Student: Which surface does the binder cover on this target, a CRM domain-containing protein from Verrucomicrobiota?

Tutor: It lies across helices rich in charged side chains and the loops beside them. All structures and outcomes here are computed from modelled interfaces, not measured.

Student: The target sequence is: MSDGLNAKLPGPLLRRLKSMGQLLPPTLMIGKQGLSPEFMRSLDAELEGRELVKIKFTAFKAEKKELVKKLALDSSSHLVMRVGNVAVLYRQNSDAAKRRISG

The starting antibody Fv is: VH: DVQLQESGPSLVKPSQTLSLTCSVTGDKFNFDAKSWIRKFPGNRLEYMGYVDYGGKASYNPSLKSRISITRDTSKNQYYLDLNSVTTEDTATYYCANPMLEYWGQGTLVTVSA VL: DIVLTQSPATLSVTPGNSVSLSCRASQSVYRRLHWYQQKSHESPRLLIKYSSLRQSGIPSRFRGRGRGTRFRLSINSVETEDFGMYFCQQGGNDPRTFGGGTKLEIK

The two are predicted to dock like this:
């Protein structure tokens, strides 16, 4: 288990992120090509720019519970919520000047 | 527990095609791409390319004209073909997952007349 | 291609002392810089991903930091099991590339 980014989110922040996440449109889709390096780079770029990102599973719907865990681990993000075929991930930008979400 | 194992010939003659197989076991969520990496004498590592779950491949441009990476998901096997080899292709060849978290044990391939 | 320059090429250390290994990228890779250890007769082992995230099972004496073009791997109180090769690898641009490595050896 990695030290820094794997710490639990404070409860008030997590509740706020869930509330914000319910309103987000998905910006990334997991399709039949699976978890490709291109997808992972796109996810990293979205997290870096927006901090809170919603992903929709258009394939692998039966496996989504395990795949969201892998996605959070591989992108060094927190799983905020998973409902139906969508998941919301959060990663705070390490550059304070680029943060869009404050706790 | 995911395990990857490379197999194939240890000696290949110049101008021939080097063909290797990566066998993957223990991966019940086989939705990852798989990558090929090689380590030259002198400890230089080169990322060769990958093939994703849907069969789309991406290659290091330095190898683009000579390399083919394919897969058979029913066998959970991934294949490397490198055409027209020279002694400069002598290296230890590894397969790995896309984030390079799991590596095979590696197989040394010598290209020699 | 993004060139990763690791320094020093060889680092001699007495066990118990601390060391810092450098990796410099020819252009920004943001935090997409990963560190690997390779001991003799073994496959590479991922230590740290995304500059600072230590992988499961990696001792806390390994710490990574950096972003952009300059990265470091620190090993506090080097143990005899730590000797071997260390590589940085970038995933910020294709093709993915590796540094030339730093050999950590007993002084």
């Amino acid at each position: 288990m990695s030290d820094g980014l794997n710490a639990k989110l404070p409860g008030p922040l997590l509740r706020r992120l869930k509330s914000m996440g319910q309103l987000l449109p998905p910006t990334l889709m997991i399709g039949k090509q699976g978890l490709s390096p291109e997808f992972m780079r796109s996810l990293d770029a979205e997290l870096e720019g927006r901090e809170l990102v919603k992903i929709k599973f258009t394939a692998f719907k039966a496996e989504k519970k395990e795949l969201v865990k892998k996605l959070a681990l591989d992108s060094s993000s927190h799983l905020v919520m998973r409902v139906g075929n969508v998941a919301v991930l959060y990663r705070q930008n390490s550059d304070a000047a680029k943060r869009r979400i404050s706790g | 527990d995911v395990q990857l194992q490379e197999s194939g010939p240890s000696l290949v003659k110049p101008s021939q095609t080097l063909s290797l197989t990566c066998s993957v076991t223990g991966d019940k969520f086989n939705f990852d791409a798989k990558s090929w990496i090689r380590k030259f004498p002198g400890n230089r590592l080169e990322y060769m390319g990958y093939v994703d779950y849907g069969g789309k491949a991406s290659y290091n441009p330095s190898l683009k004209s000579r390399i083919s990476i394919t897969r058979d998901t029913s066998k959970n096997q991934y294949y490397l073909d490198l055409n027209s080899v020279t002694t400069e292709d002598t290296a230890t060849y590894y397969c790995a997952n896309p984030m390079l978290e799991y590596w095979g044990q590696g197989t040394l391939v010598t290209v020699s007349a | 291609d993004i060139v990763l320059t690791q320094s020093p090429a060889t680092l001699s250390v007495t066990p118990g002392n601390s060391v810092s290994l450098s990796c410099r990228a020819s252009q920004s890779v943001y935090r997409r810089l990963h560190w690997y250890q390779q001991k003799s007769h073994e496959s590479p082992r991922l230590l740290i991903k995304y500059s600072s995230l230590r992988q499961s099972g990696i001792p806390s004496r390994f710490r990574g930091r950096g972003r952009g073009t300059r990265f470091r791997l620190s090993i506090n109180s080097v143990e005899t099991e730590d000797f071997g090769m260390y590589f940085c690898q970038q995933g910020g641009n294709d093709p993915r590339t590796f540094g030339g490595g730093t050999k950590l050896e007993i002084k």

Numbering is sequential along each chain. H: and L: mark the binder's heavy and light chains, and unprefixed residues are the target's. Is the variant with H:D52S and L:G91A predicted to improve on the start?

Tutor: Yes, an improvement, and it becomes the incumbent, our best design so far. In CDR-H2, aspartate rests against Q33 and S36, whereas serine hydrogen-bonds to Q33, as does the H:K56 backbone. In CDR-L3, position 91 goes from grazing R41 to a backbone hydrogen bond with it. Either edit could be responsible.

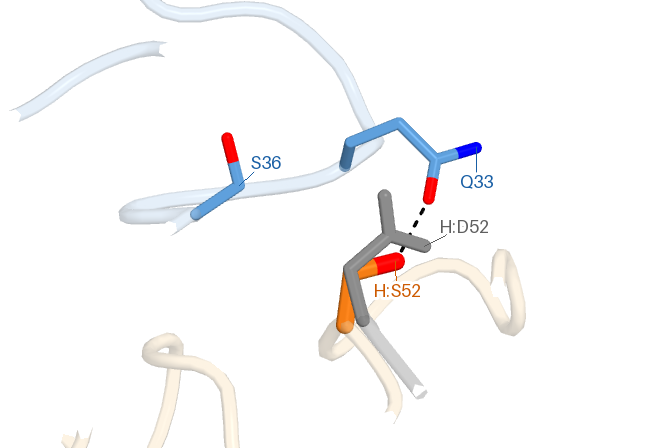
H:D52S beside Q33 and S36, with the old side chain gray, the new one orange and target residues blue. Only one of the repeated predictions is pictured each time, with dashes for its possible hydrogen bonds; the description keeps to bonds found in a majority of the models.

Student: Do H:Y53F, H:G54R and L:R96S improve predicted binding, or are they a liability?

Tutor: Together, a liability. Phenylalanine still meets F60 but lacks the backbone hydrogen bond to Q33. The new arginine lies against Q33 and the like-charged K32, and L:S96 gives up P37. The hydrogen bonds from H:K56 and L:A91 also disappear.

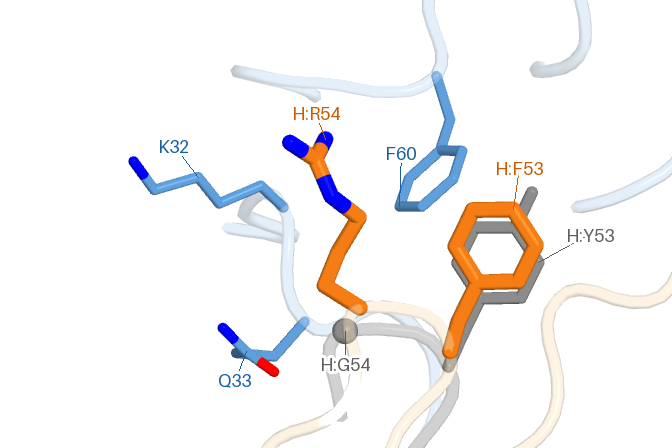
H:Y53F and H:G54R with K32, Q33 and F60.

Student: Suppose H:Y50F and H:S52N were present. Would the predicted binding be poorer?

Tutor: No, about as good as before, so the incumbent stays. Phenylalanine keeps the ring against P37 without hydrogen-bonding to E38, and asparagine trades the Q33 hydrogen bond for packing against Q33 and S36. Those bonds seem dispensable in this combination.

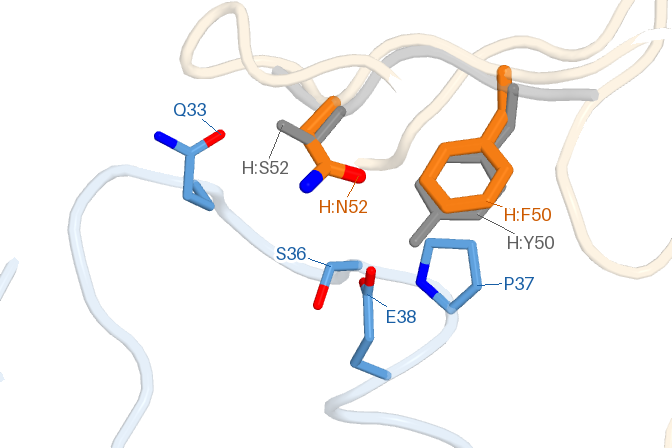
H:S52N and H:Y50F with Q33, S36, P37 and E38.

Student: What's the verdict on H:S52Y with H:G54S?

Tutor: Strongly unfavourable, with much weaker predicted binding. No reliable complex emerges, so the new contacts are unknown. Tyrosine may be too large for serine's place against Q33.

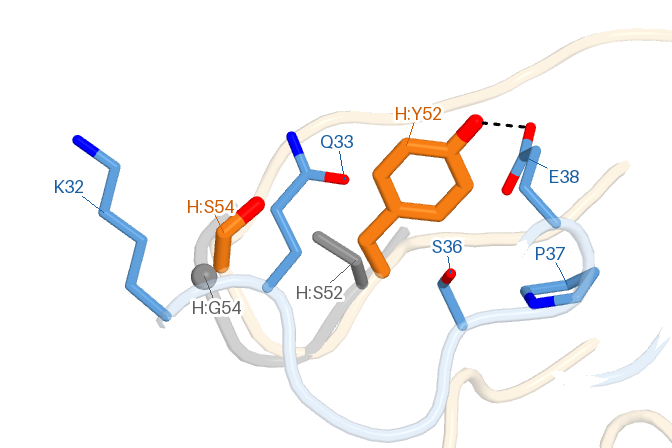
H:S52Y and H:G54S near K32, Q33, S36, P37 and E38.

Student: Predict the outcome of H:Y50K and L:S56T on complex formation.

Tutor: It is predicted to be heavily disfavoured, and the binder's placement is uncertain. L:S56 only brushes N6, so I suspect the loss of the H:Y50 ring, which covers P37 as a flexible, charged lysine hardly could.

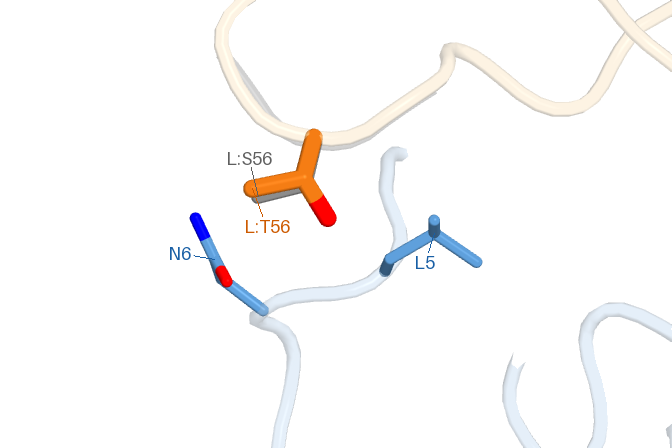
L:S56T near L5 and N6, overlaid on the earlier design's pose.

Student: Is the variant with H:D32L, H:S52L and H:G54R predicted to beat the incumbent?

Tutor: No, a step backward, with no dependable pose. Leucine can reproduce neither the salt bridge from H:D32 in CDR-H1 to K70 nor serine's hydrogen bond to Q33.

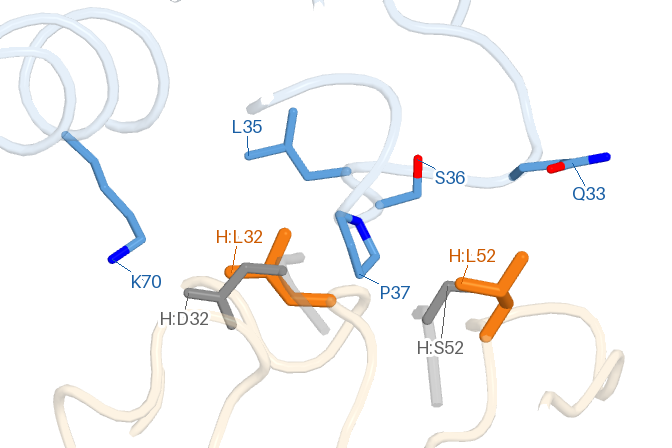
H:D32L and H:S52L with Q33, L35, S36, P37 and K70.

Student: Do H:F29W, H:F31L and H:G54L help or hurt predicted binding?

Tutor: They hurt badly, leaving the pose unresolved. In the incumbent, H:F29 lies on E66, while H:F31 fits against F60, E63 and L67 and bonds backbone to backbone with L35. Reshaping both rings may spoil that fit, though the lost glycine could also matter.

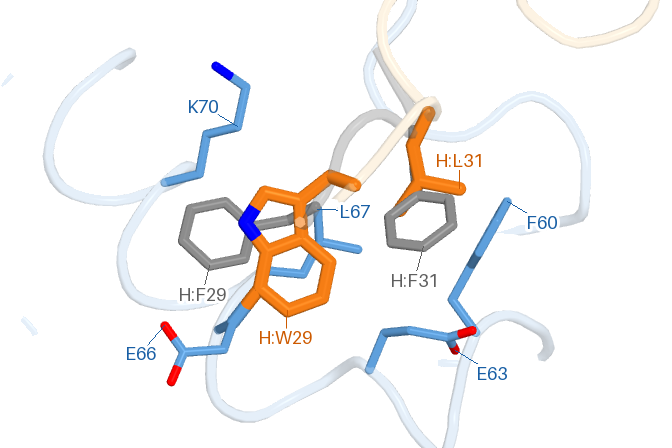
H:F31L and H:F29W with F60, E63, E66, L67 and K70.

Student: Suppose we had L:R31E and L:A91I. Would it be a poorer binder?

Tutor: Yes, far poorer by prediction, with no trustworthy pose. L:R31 in CDR-L1 hydrogen-bonds to S94, and a glutamate there would face the acidic E48. Isoleucine might also crowd the spot where L:A91 meets R41.

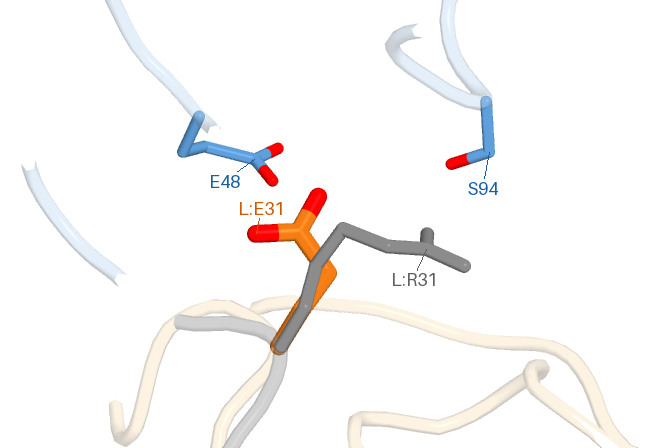
L:R31E near E48 and S94, overlaid on the earlier design's pose.

Student: What's the verdict on H:F31Y with L:L53F?

Tutor: Favourable: predicted binding improves, giving a new incumbent. Tyrosine keeps phenylalanine's contacts and adds a hydrogen bond to E63. In CDR-L2, leucine touches S76, while the larger phenylalanine also reaches L5 and R91. Both extend existing contacts, so the credit can't be divided.

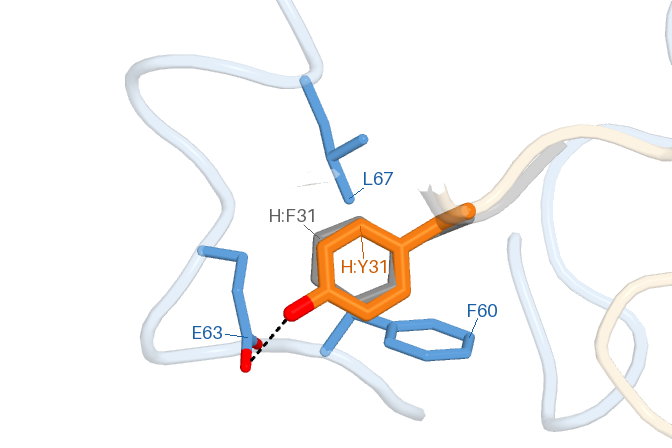
H:F31Y with F60, E63 and L67.

Student: How would H:S52Y and L:R54S affect complex formation?

Tutor: It is predicted to be strongly disfavoured, without a credible pose. Serine cannot maintain the L:R54 salt bridge to D3. H:S52Y has now fared badly with different partners, which suggests crowding near Q33.

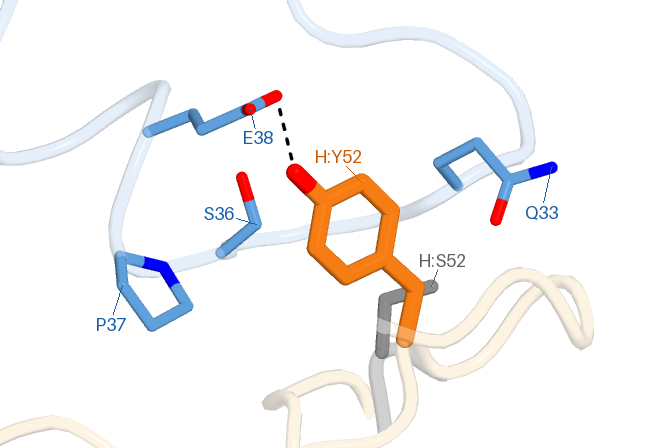
H:S52Y with Q33, S36, P37 and E38.

Student: Are H:Y31N, H:G54Q and L:D94S a predicted improvement on the incumbent?

Tutor: No, a long step backward, and the binder finds no settled position. The edits remove the ring against F60 and L67, add bulk near K32, and take away the acid that pairs with R41. Any of these could be costly.

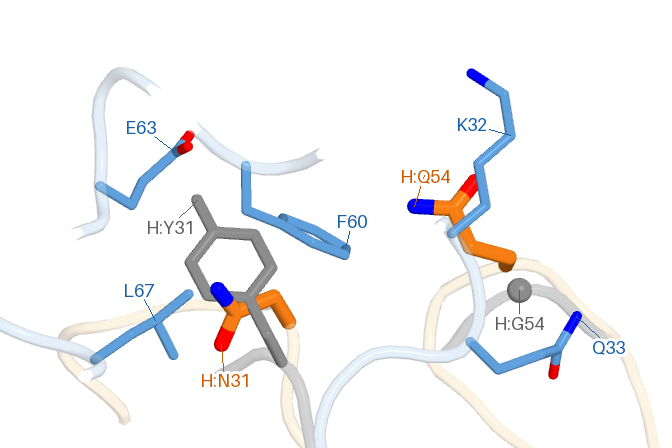
H:Y31N and H:G54Q with K32, Q33, F60, E63 and L67.

Student: Are H:Y50W and H:G54F an asset or a liability?

Tutor: A severe predicted liability, with no reliable structure. Tryptophan may overfill tyrosine's place on P37. Also, every variant replacing H:G54 has lost ground, although it only skims K32 and Q33. The loop may need glycine's backbone freedom, but that edit never appears alone.

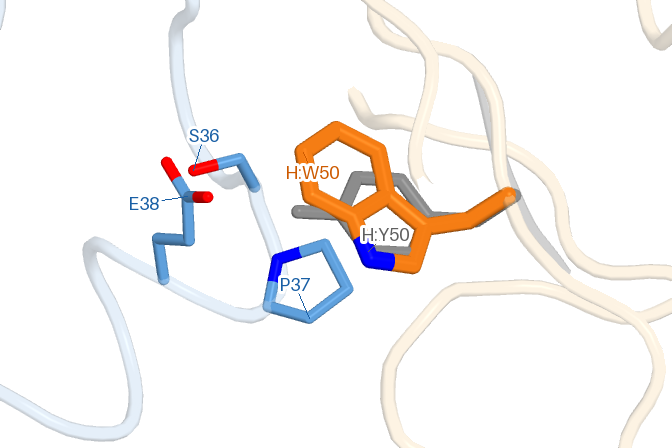
H:Y50W with S36, P37 and E38.

Student: Suppose H:P98T and L:S52R were present. Would binding suffer?

Tutor: No, it is predicted to be far better, and this becomes the incumbent. In CDR-H3, threonine keeps proline's contact with P37, adds S36 and hydrogen-bonds to the L35 backbone, which proline has no donor for. L:S52 has no lasting contact, but the long arginine reaches S94 and the Q92 backbone. Elsewhere, H:M99 meets M40 and L:R31 pairs with E48.

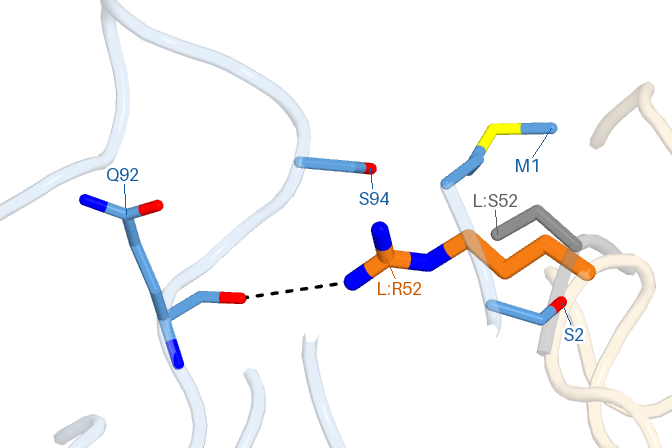
L:S52R with M1, S2, Q92 and S94.

Student: What's the verdict on H:D32N with H:S52D?

Tutor: Unfavourable, with weaker predicted binding. Asparagine gives up the K70 salt bridge and merely grazes L35. Aspartate still touches Q33, but the hydrogen bonds to it from H:S52 and H:K56 are gone. Both losses plausibly contribute.

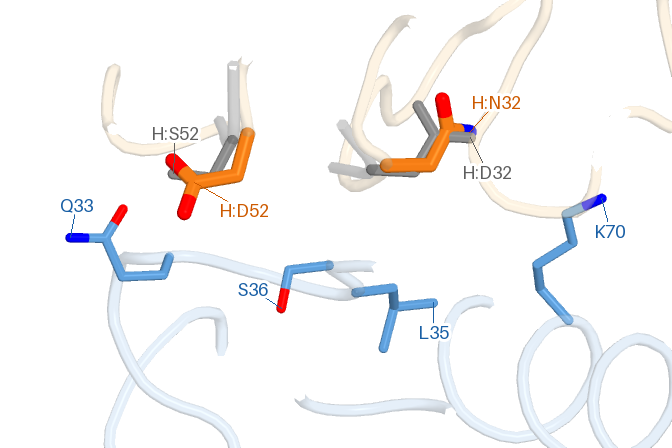
H:S52D and H:D32N with Q33, L35, S36 and K70.

Student: Predict the effect of H:K28S, H:E101A and L:R32N on complex formation.

Tutor: It is predicted to be favoured, so this variant takes over as incumbent. Alanine removes an acid close to D74. Asparagine sacrifices the D44 salt bridge and scarcely touches the target, but removes a positive charge beside R41. Position 28 has no steady contact either way, while L:K49 gains a hydrogen bond to S76. Relief of repulsion may outweigh the lost bridge.

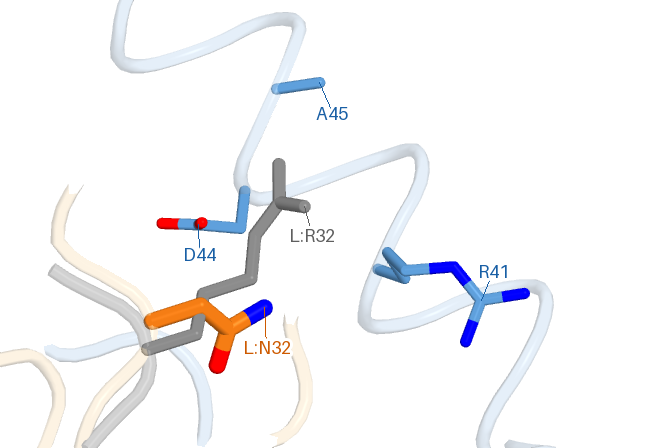
L:R32N with R41, D44 and A45.

Student: Is the variant with H:K56D and L:R31K predicted to improve on that?

Tutor: No, a step backward. L:K31 preserves the links to E48 and S94 and adds a hydrogen bond to N93. H:D56 keeps the backbone bond to Q33 but loses the E38 salt bridge, so putting an acid near E38 is the likelier cause.

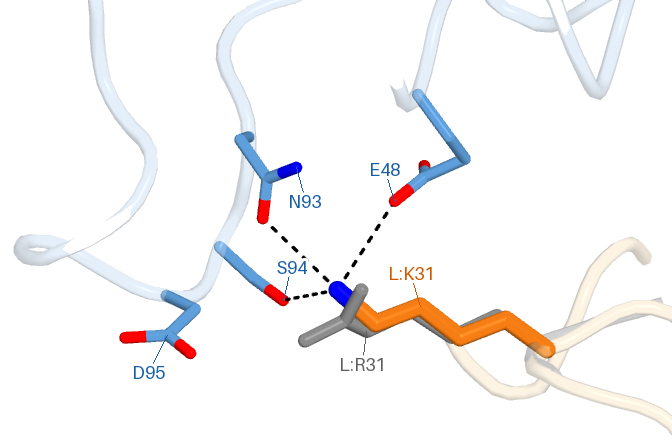
L:R31K with E48, N93, S94 and D95.

Student: Do H:F29V, H:Y31V and H:S52G strengthen or weaken predicted binding?

Tutor: They weaken it greatly, and the pose is indeterminate. Valines are probably too short to replace the rings against E66, F60 and L67, and glycine has no hydroxyl for Q33.

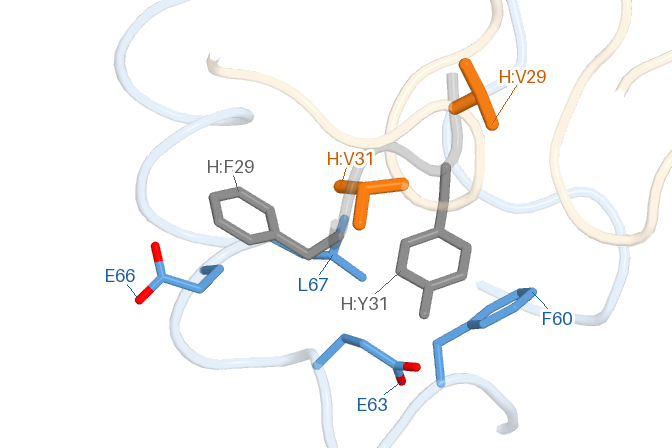
H:Y31V and H:F29V with F60, E63, E66 and L67.

Student: Suppose H:D32L and H:K56R were present. Would the binder be poorer?

Tutor: Yes, much poorer by prediction, with no convincing pose. Arginine could in principle still pair with E38, whereas leucine cannot pair with K70. That points to H:D32L without proving it.

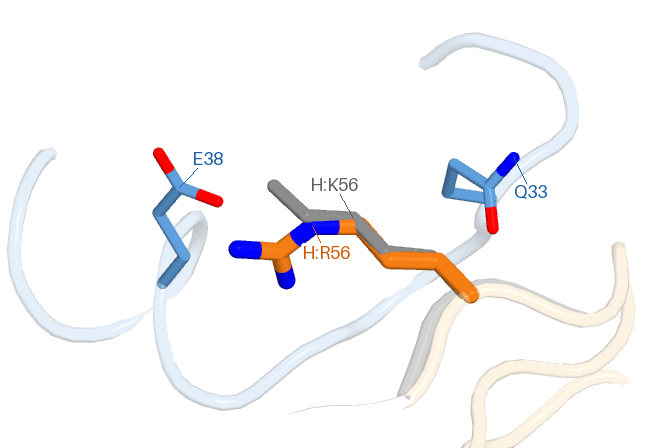
H:K56R near Q33 and E38, overlaid on the earlier design's pose.

Student: Which design is best overall?

Tutor: The incumbent carrying H:K28S, H:F31Y, H:D52S, H:P98T, H:E101A, L:R32N, L:S52R, L:L53F and L:G91A. It is predicted to bind far better than the start, with a confidently modelled interface.

Its sequence is: VH: DVQLQESGPSLVKPSQTLSLTCSVTGDSFNYDAKSWIRKFPGNRLEYMGYVSYGGKASYNPSLKSRISITRDTSKNQYYLDLNSVTTEDTATYYCANTMLAYWGQGTLVTVSA VL: DIVLTQSPATLSVTPGNSVSLSCRASQSVYRNLHWYQQKSHESPRLLIKYSRFRQSGIPSRFRGRGRGTRFRLSINSVETEDFGMYFCQQAGNDPRTFGGGTKLEIK

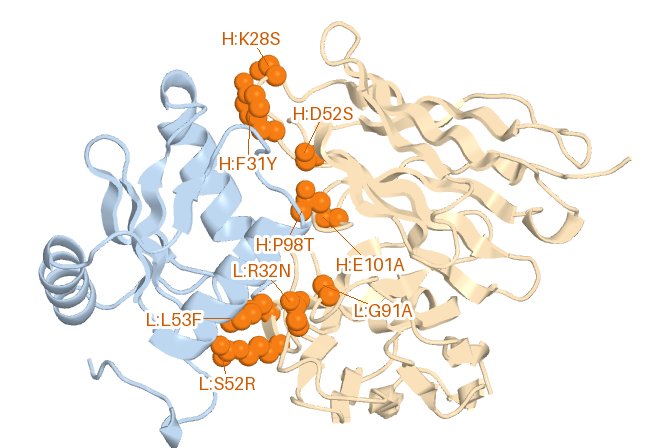
The final complex, with the target pale blue, the binder pale orange and side chains that differ from the start as orange spheres.

Student: So what does this target want from a binder?

Tutor: The predictions favour aromatic rings at H:29 against E66, at H:31 against F60, E63 and L67, at H:50 over P37, and at L:53 against S76 and R91. Along Q33 to P37, they favour compact polar side chains, serine at H:52 and threonine at H:98, with glycine retained at H:54.

They also favour matched charges: acids at H:32 for K70 and L:94 for R41, lysine at H:56 for E38, and a base at L:31 for E48. Arginine at L:52 supplies reach to the Q92 backbone, while neutral residues suit H:101 and L:32.

Avoid bulk at H:52 and H:54, shrinking the CDR-H1 rings, lysine or tryptophan at H:50, neutralising H:D32, and acids facing E38 or E48. Since the edits all come in groups, each single-position preference remains an inference.